Side-chain swaps in a nanobody against a Paenibacillus carrier domain-containing protein

Target sequence: MYDKIVDILCAIKEDQPELRQSLSPATDLNNDIGLDSLQMIQFMLKVEDQLNVAIDYDQFDYEHLESIETFISFLKSCQSQAQPLYEDVKQ

Starting nanobody sequence: QLQLVESGGGLVQAGGSMRLSCAASGSFPIIYDGWHRQAPGKQRELVAAIMGDVLLYDDSVKGRFTISRDNTKNTVYLQMNSLKVEDTAVYYCARDVKENHRPRTYWGQGTQVTVSS

The two are predicted to dock like this:
């Protein structure tokens, strides 16, 4: 999952060819990369499409952008909720 | 089908204020709501967006523009304060939704905003 997120970030930030070398699980998605508002929307939509995750946008908040690791945890929570018939006691 | 109807545009003096409205018909899960603008001879650019609880603004409008949503009216607003001549453009609302498990973007017709010095 991390490697695909890095690929998406690098594809959006084509003007920063050395970006891949500076990324880590601790990278702040809001403050460390310099995504503008359009790039942030493109990032979220590309993540949903390329990772086949149904993001729960109602739960999306600034805390999920504090690091790539925190963002991955949010994505994994969205995948768990997309699991089958019972969303109930087993979650 | 989802339809978006924009209103509130017009002529305003520099330093003035204006509120744009985008009334949506239909009820689909929302990915984001946004306002874009296009000045003559320029590319269309994102002005502001709401994605969940995250508000996104272009740097040129931060502190001057405020995007908001009224879910009871299914309406999205753009409050524009301290308007500048360079804010002159056609403003478009957009809503990206999950329609039958597929993402789909709907656009309004556009409303002219003209800021005179």
């Amino acid at each position: 999952m991390y490697d695909k997120i890095v690929d998406i970030l690098c594809a959006i930030k084509e003007d920063q060819p050395e970006l891949r070398q500076s990324l880590s699980p601790a990278t702040d998605l809001n403050n460390d990369i310099g995504l503008d508002s359009l790039q942030m929307i493109q990032f979220m939509l590309k993540v949903e499409d390329q990772l086949n995750v149904a993001i729960d946008y109602d739960q999306f908040d600034y805390e999920h952008l504090e690091s790539i690791e925190t963002f991955i945890s949010f994505l994994k929570s969205c995948q768990s909720q997309a699991q089958p018939l019972y969303e109930d006691v087993k979650q | 089908q989802l339809q978006l109807v924009e209103s509130g545009g017009g002529l305003v003096q520099a330093g003035g204020s204006m509120r744009l409205s985008c009334a949506a018909s239909g009820s689909f899960p929302i990915i984001y709501d946004g306002w874009h603008r296009q000045a003559p001879g320029k590319q269309r650019e994102l002005v502001a967006a709401i994605m969940g609880d995250v508000l996104l603004y272009d740097d040129s409008v931060k502190g001057r523009f405020t995007i908001s949503r009224d879910n009871t009216k299914n309406t999205v607003y753009l409050q524009m304060n301290s308007l500048k001549v360079e804010d002159t453009a056609v403003y478009y609302c957009a809503r990206d939704v999950k329609e039958n498990h597929r993402p789909r973007t709907y656009w309004g017709q556009g409303t002219q905003v003209t800021v005179s010095s």

The site on the target is mostly helical. It combines hydrophobic residues, including Met40, Ile41, Met44, Leu45, Tyr57 and Tyr62, with polar Ser37 and acidic Glu48, while loops contribute Ile55, Phe60 and Asp61. Numbering is sequential along each chain and follows no antibody scheme.

All structures and binding changes here are computed predictions, and none comes from an experiment. Each step alters the template, meaning the best nanobody so far.

Step 1. Problem: The swap is Asp53 to Gly in CDR2. The aspartate lies against target Asp61 and shares a backbone hydrogen bond with target Phe60. Does this swap reduce affinity? Solution: No, predicted affinity rises sharply. Glycine keeps the backbone bond, and the gain probably comes from ending the repulsion between two neighbouring negative charges. Gly53 enters the template.

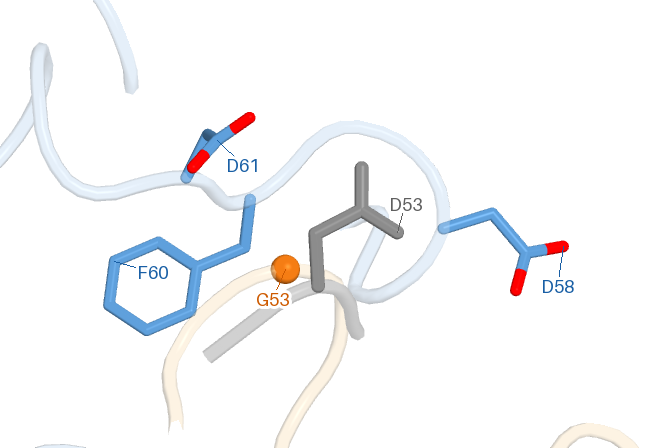
Asp53 to Gly, with the old side chain gray, the new residue orange, and target Asp58, Phe60 and Asp61 blue. The close-ups each come from a single predicted structure, whose polar contacts are dashed; some don't hold up in repeat predictions, and the text doesn't count them.

Step 2. Problem: Gly53 to Phe comes with Leu55 to Val. The old residues hydrogen-bond through their backbones to target Phe60 and Tyr62, respectively. Might this variant bind more poorly? Solution: No; similar binding is expected, and the template stays. Both bonds survive and Phe53 rests against target Gln59, Phe60 and Asp61, but binder Lys98 loses contact with target Ile55 and Tyr57. Gains and losses may cancel.

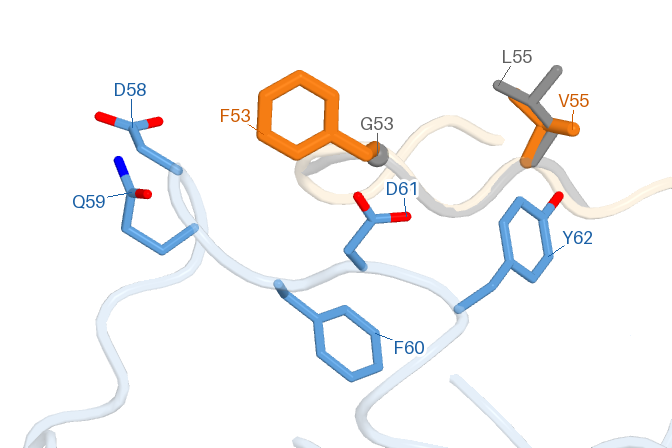
Gly53 to Phe and Leu55 to Val, with target Asp58 through Tyr62.

Step 3. Problem: Binder Asp58, in CDR2, only grazes target Ser37. What is the expected outcome of Asp58 to Gly? Solution: Probably diminished binding, so the aspartate stays. Glycine grazes the same serine, and the contacts do not explain the loss.

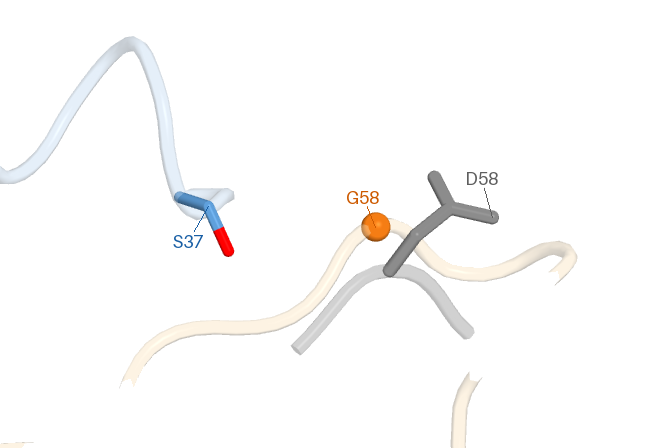
Binder Asp58 to Gly, beside target Ser37.

Step 4. Problem: Lys98 in CDR3 forms a salt bridge with target Glu48, hydrogen-bonds to the backbone of target Ile55 and leans on target Tyr57. Is Lys98 to Arg likely to reinforce the interaction? Solution: No, predicted binding is about the same, and the template keeps lysine. Arginine preserves both polar links while trading target Tyr57 for Ala54, so either positive side chain seems to serve.

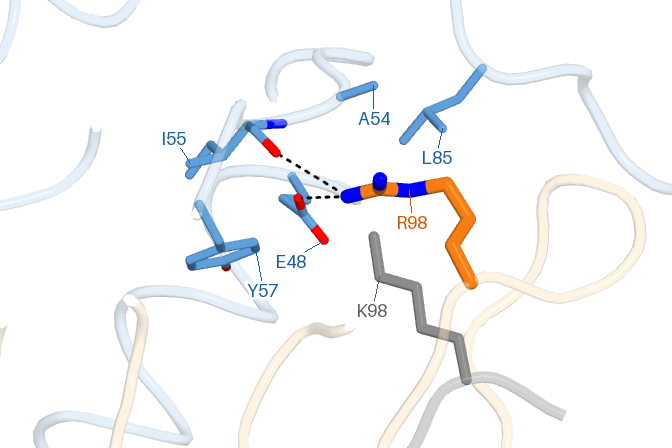
Lys98 to Arg, with target Glu48, Ala54, Ile55 and Tyr57.

Step 5. Problem: Asp96 to Trp accompanies Lys98 to Met in CDR3. The aspartate brushes target Leu45, and the lysine engages target Glu48, Ile55 and Tyr57. Does the pair reduce affinity? Solution: Yes, predicted affinity falls steeply, and neither swap is kept. No reliable bound arrangement emerges. Methionine cannot form the salt bridge and tryptophan may be too bulky, but their effects cannot be separated.

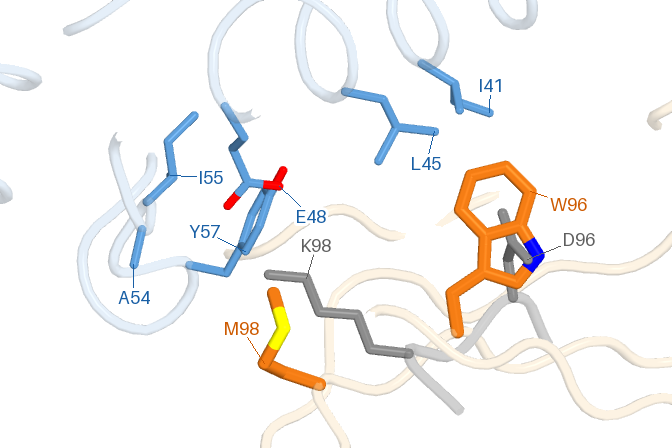
Asp96 to Trp and Lys98 to Met, with target Leu45, Glu48, Ile55 and Tyr57.

Step 6. Problem: Leu55 to Pro joins Lys98 to Arg. The leucine backbone bonds to target Tyr62, while the lysine meets target Glu48, Ile55 and Tyr57. Might this variant bind more poorly? Solution: Yes, much poorer binding is expected, and the template stands. Pro55 touches Tyr62 without the hydrogen bond, and Arg98 contacts target Glu48 and Ala54 but misses Ile55 and Tyr57. Since arginine alone is tolerated, suspicion falls on proline, which has no backbone NH to donate.

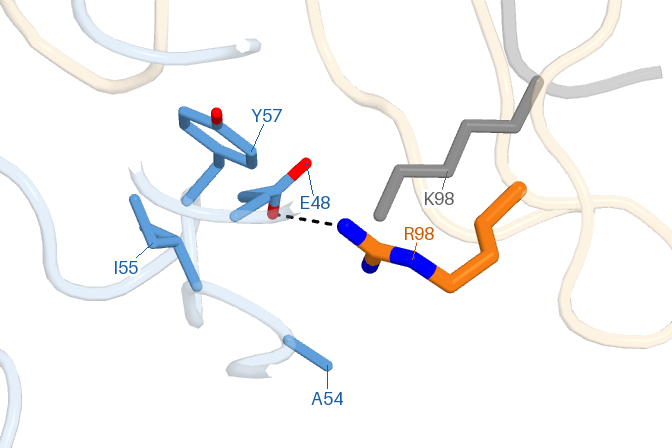
Lys98 to Arg, near target Glu48, Ala54, Ile55 and Tyr57.

Step 7. Problem: Val54 in CDR2 nestles among target Phe60, Asp61, Tyr62 and Leu65. What is the expected outcome of Val54 to Ile? Solution: Probably weaker binding, so valine remains. Isoleucine loses the Leu65 contact despite being larger, suggesting that its extra carbon prevents it from seating as well.

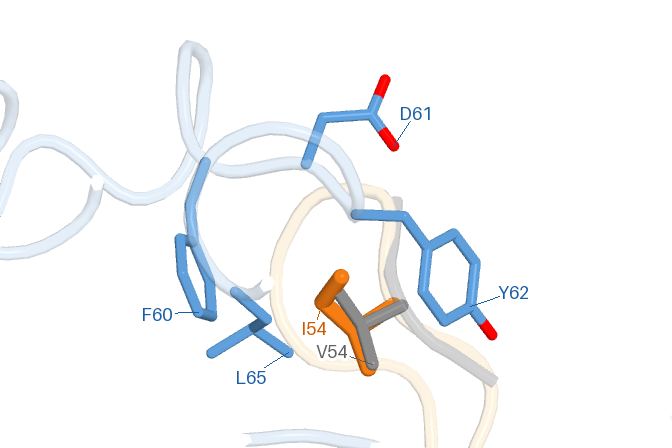
Val54 to Ile, among target Phe60, Asp61, Tyr62 and Leu65.

Step 8. Problem: Leu56 in CDR2 sits against target Ser37, Met40 and Ile41. Is Leu56 to Tyr likely to reinforce the interaction? Solution: No, it is predicted to undermine it severely and is discarded. Tyrosine loses Ile41, and the backbone bond from binder Tyr57 to target Ser37 disappears. The large ring probably pushes this stretch out of place.

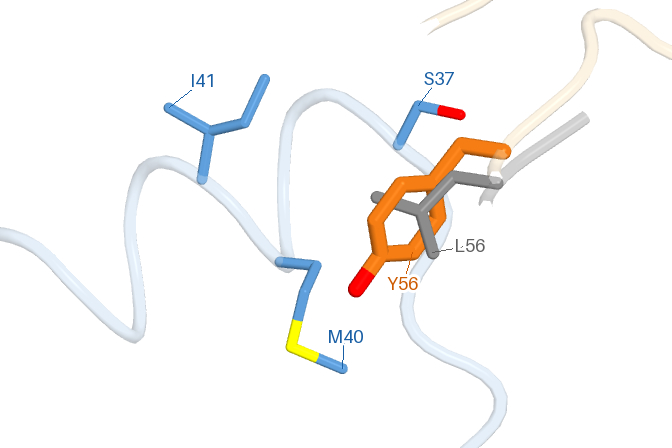
Leu56 to Tyr, with target Ser37, Met40 and Ile41.

Step 9. Problem: Binder Asp96 makes only glancing contact with target Leu45. Does Asp96 to Asn reduce affinity? Solution: No, predicted affinity increases, and Asn96 joins the template. The contact remains marginal and does not explain the gain. Shedding a negative charge may help at a site that includes target Glu48.

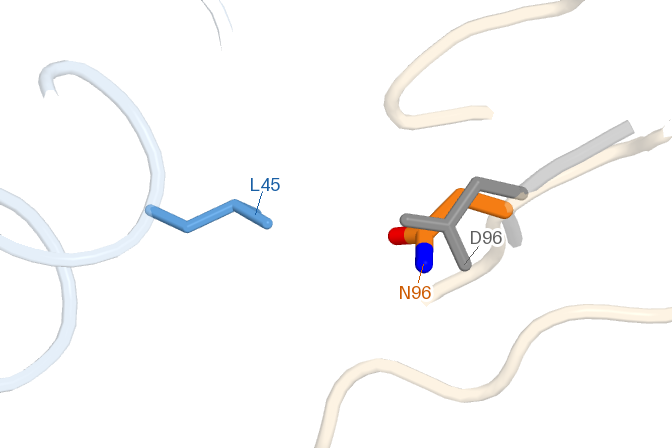
Asp96 to Asn, beside target Leu45.

Step 10. Problem: Gly53 to Arg is paired with Lys98 to Arg. The glycine bonds to the backbone of target Phe60, and the lysine contacts target Glu48, Ile55 and Tyr57. Might this variant bind more poorly? Solution: No; it is expected to bind better, and both swaps enter the template. Arg53 keeps the backbone bond, adding a salt bridge to target Asp61 and a hydrogen bond to the backbone of target Asp58. Arg98 behaves as in step 4, and binder Pro103 now meets target Leu45. The complementary charge at position 53 is a plausible cause, though that swap is not tested alone.

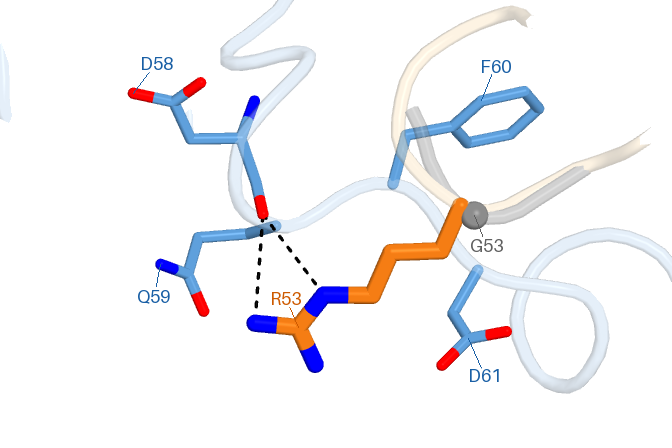
Gly53 to Arg, with target Asp58 through Asp61.

Step 11. Problem: Binder Tyr57, in CDR2, hydrogen-bonds through its backbone to target Ser37. What is the expected outcome of Tyr57 to His? Solution: Probably unchanged binding, and tyrosine stays. Histidine makes the same bond, which suggests that the main chain does the work here.

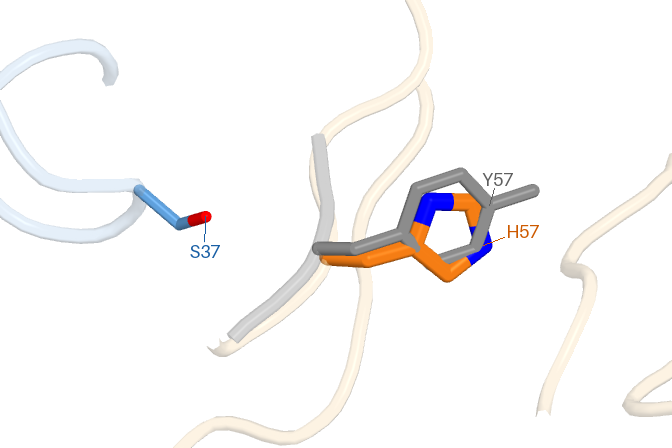
Binder Tyr57 to His, beside target Ser37.

Step 12. Problem: Gly52 in CDR2 lightly touches target Tyr57 and Phe60. Is Gly52 to Ile likely to reinforce the interaction? Solution: No, predicted binding is far weaker, so glycine remains. Isoleucine presses on target Tyr57, but binder Met51 loses target Phe60, binder Arg53 loses its backbone bond to that residue, and binder Val54 loses target Leu65. The added side chain seems to pry the loop away.

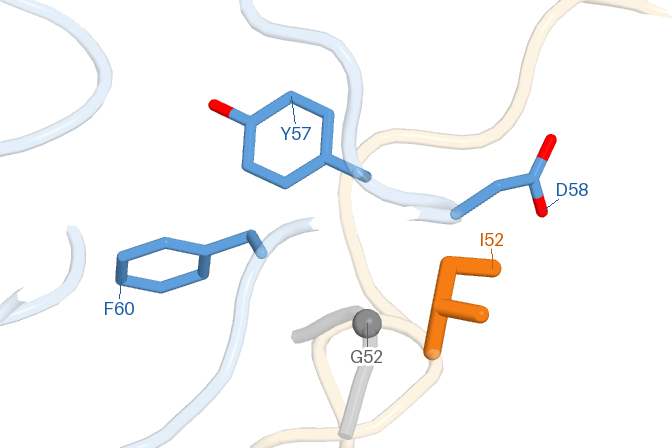
Gly52 to Ile, with target Tyr57, Asp58 and Phe60.

Step 13. Problem: Leu55 to Pro comes with Asn100 to Gly in CDR3. The leucine backbone bonds to target Tyr62, while the asparagine has no lasting target contact. Does the pair reduce affinity? Solution: Yes, modelled affinity decreases, and both are dropped. Proline again replaces the bond with simple packing, and binder Val54 loses target Leu65. The missing bond may be responsible, though glycine could contribute.

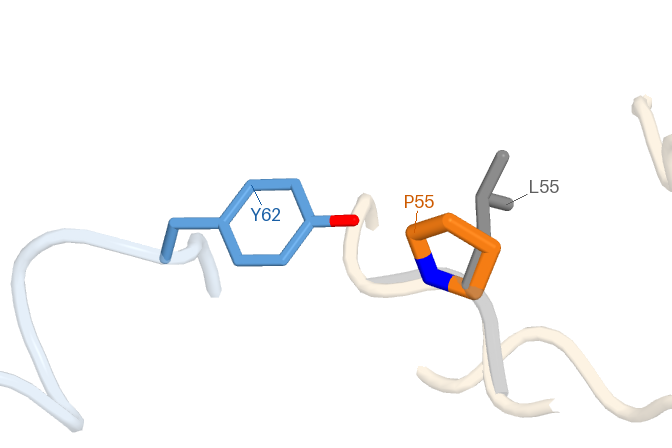
Leu55 to Pro, beside target Tyr62.

Step 14. Problem: Leu55 to Pro now comes alone, at the residue whose backbone bonds to target Tyr62. Might this variant bind more poorly? Solution: Yes, poorer binding is expected, and leucine stays. Proline rests on Tyr62 without the bond, and new contacts from binder Arg98 and His101 around target Leu85 and Tyr86 do not compensate. Proline thus carries a cost by itself, probably through its missing NH.

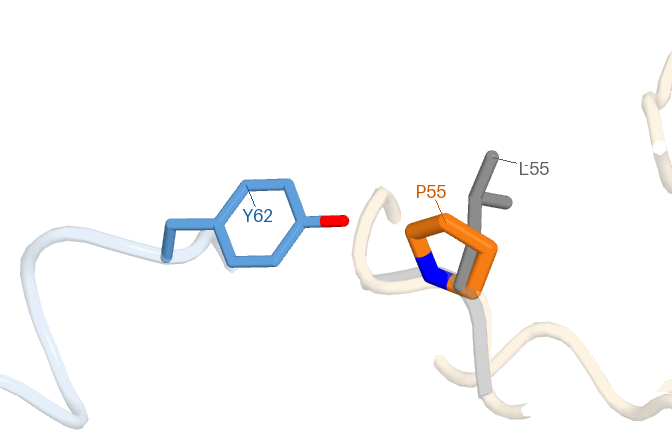
Leu55 to Pro, with target Tyr62.

Step 15. Problem: Binder Gly52 skims target Tyr57 and Phe60. What is the expected outcome of Gly52 to Leu? Solution: Probably greatly diminished binding, so the template holds. The complex cannot be modelled with confidence, but the result fits the lack of room inferred in step 12.

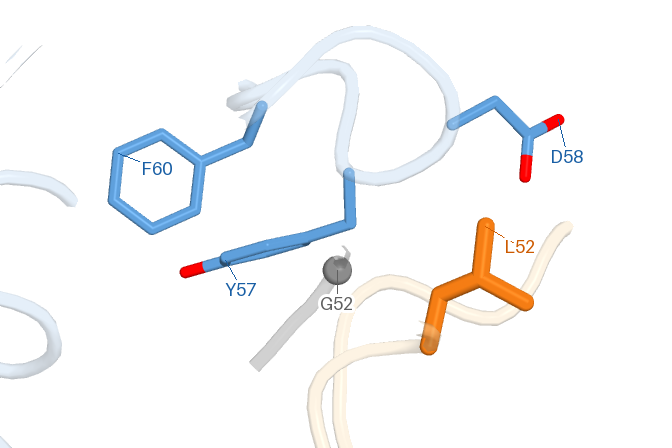
Gly52 to Leu, with target Tyr57, Asp58 and Phe60.

Step 16. Problem: Met51 in CDR2 lies among target Ile41, Met44, Tyr57 and Phe60. Is Met51 to Leu likely to reinforce the interaction? Solution: No, it is predicted to leave it much as is, and methionine stays. Leucine keeps all those contacts except Ile41, while binder Arg53 gains packing against target Phe60 and loses its salt bridge. Either hydrophobic side chain seems to cover this patch adequately.

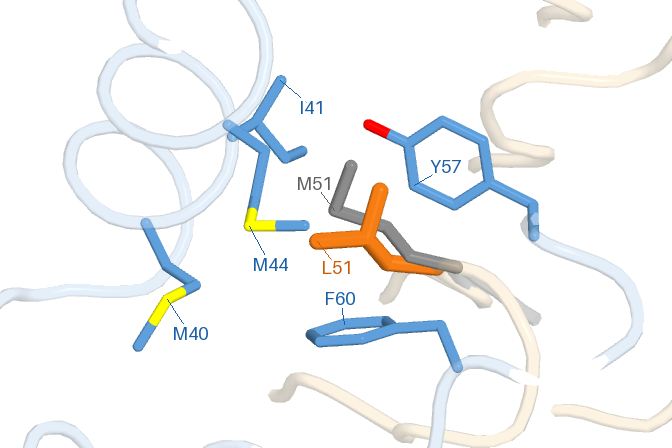
Met51 to Leu, among target Met40, Ile41, Met44, Tyr57 and Phe60.

Step 17. Problem: Ile30 to Val in CDR1 accompanies Leu55 to Pro. The isoleucine just reaches target Tyr57, and the leucine backbone bonds to target Tyr62. Does the pair reduce affinity? Solution: Yes, predicted affinity drops, and neither is kept. Val30 remains peripheral and Pro55 again touches Tyr62 without the bond, a loss that probably accounts for the result.

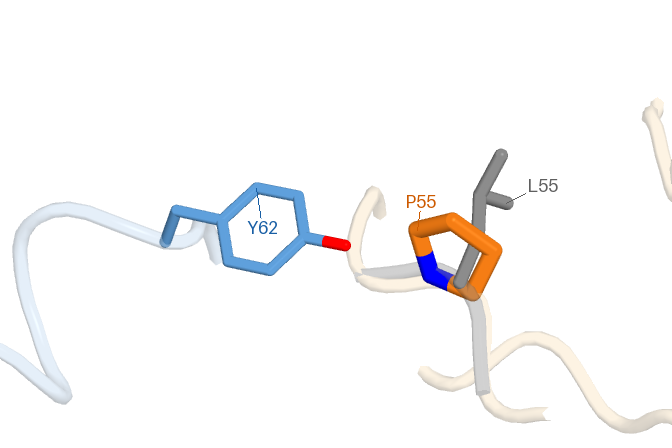
Leu55 to Pro, next to target Tyr62.

The best design is the template from step 10, with a confidently modelled interface and far better predicted binding than the start. Its net swaps are Asp53 to Arg, Asp96 to Asn and Lys98 to Arg.

Final sequence: QLQLVESGGGLVQAGGSMRLSCAASGSFPIIYDGWHRQAPGKQRELVAAIMGRVLLYDDSVKGRFTISRDNTKNTVYLQMNSLKVEDTAVYYCARNVRENHRPRTYWGQGTQVTVSS

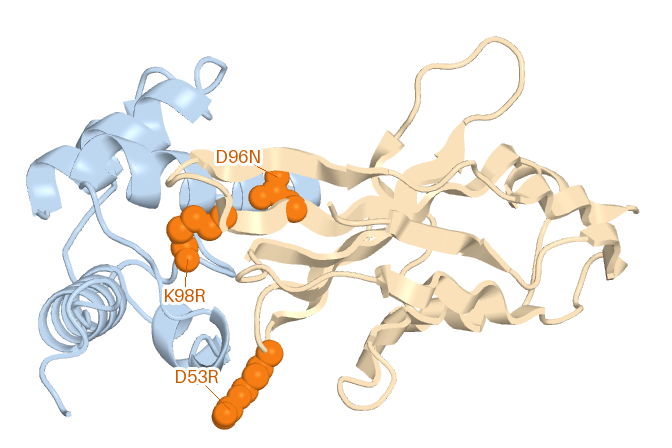
The final complex, with the target pale blue, the binder pale orange and the side chains that differ from the start as orange spheres.

The predictions favor an interface carried mainly by CDR2. Binder positions 51, 54 and 56 need well-fitted hydrophobic side chains: methionine or leucine at 51, valine at 54 and leucine at 56. Glycine at 52 appears to let the loop lie close, so that the backbone at binder positions 53, 55 and 57 can bond to target Phe60, Tyr62 and Ser37.

They also favor arginine at binder position 53 facing target Asp61, neutral asparagine at 96, and lysine or arginine at 98 facing target Glu48. Binder Asp58 fares better than glycine, so removing an acid does not always help. The choices to avoid in the binder are aspartate at 53 or 96, bulk at 52, isoleucine at 54, proline at 55, tyrosine at 56, and Trp96 combined with Met98.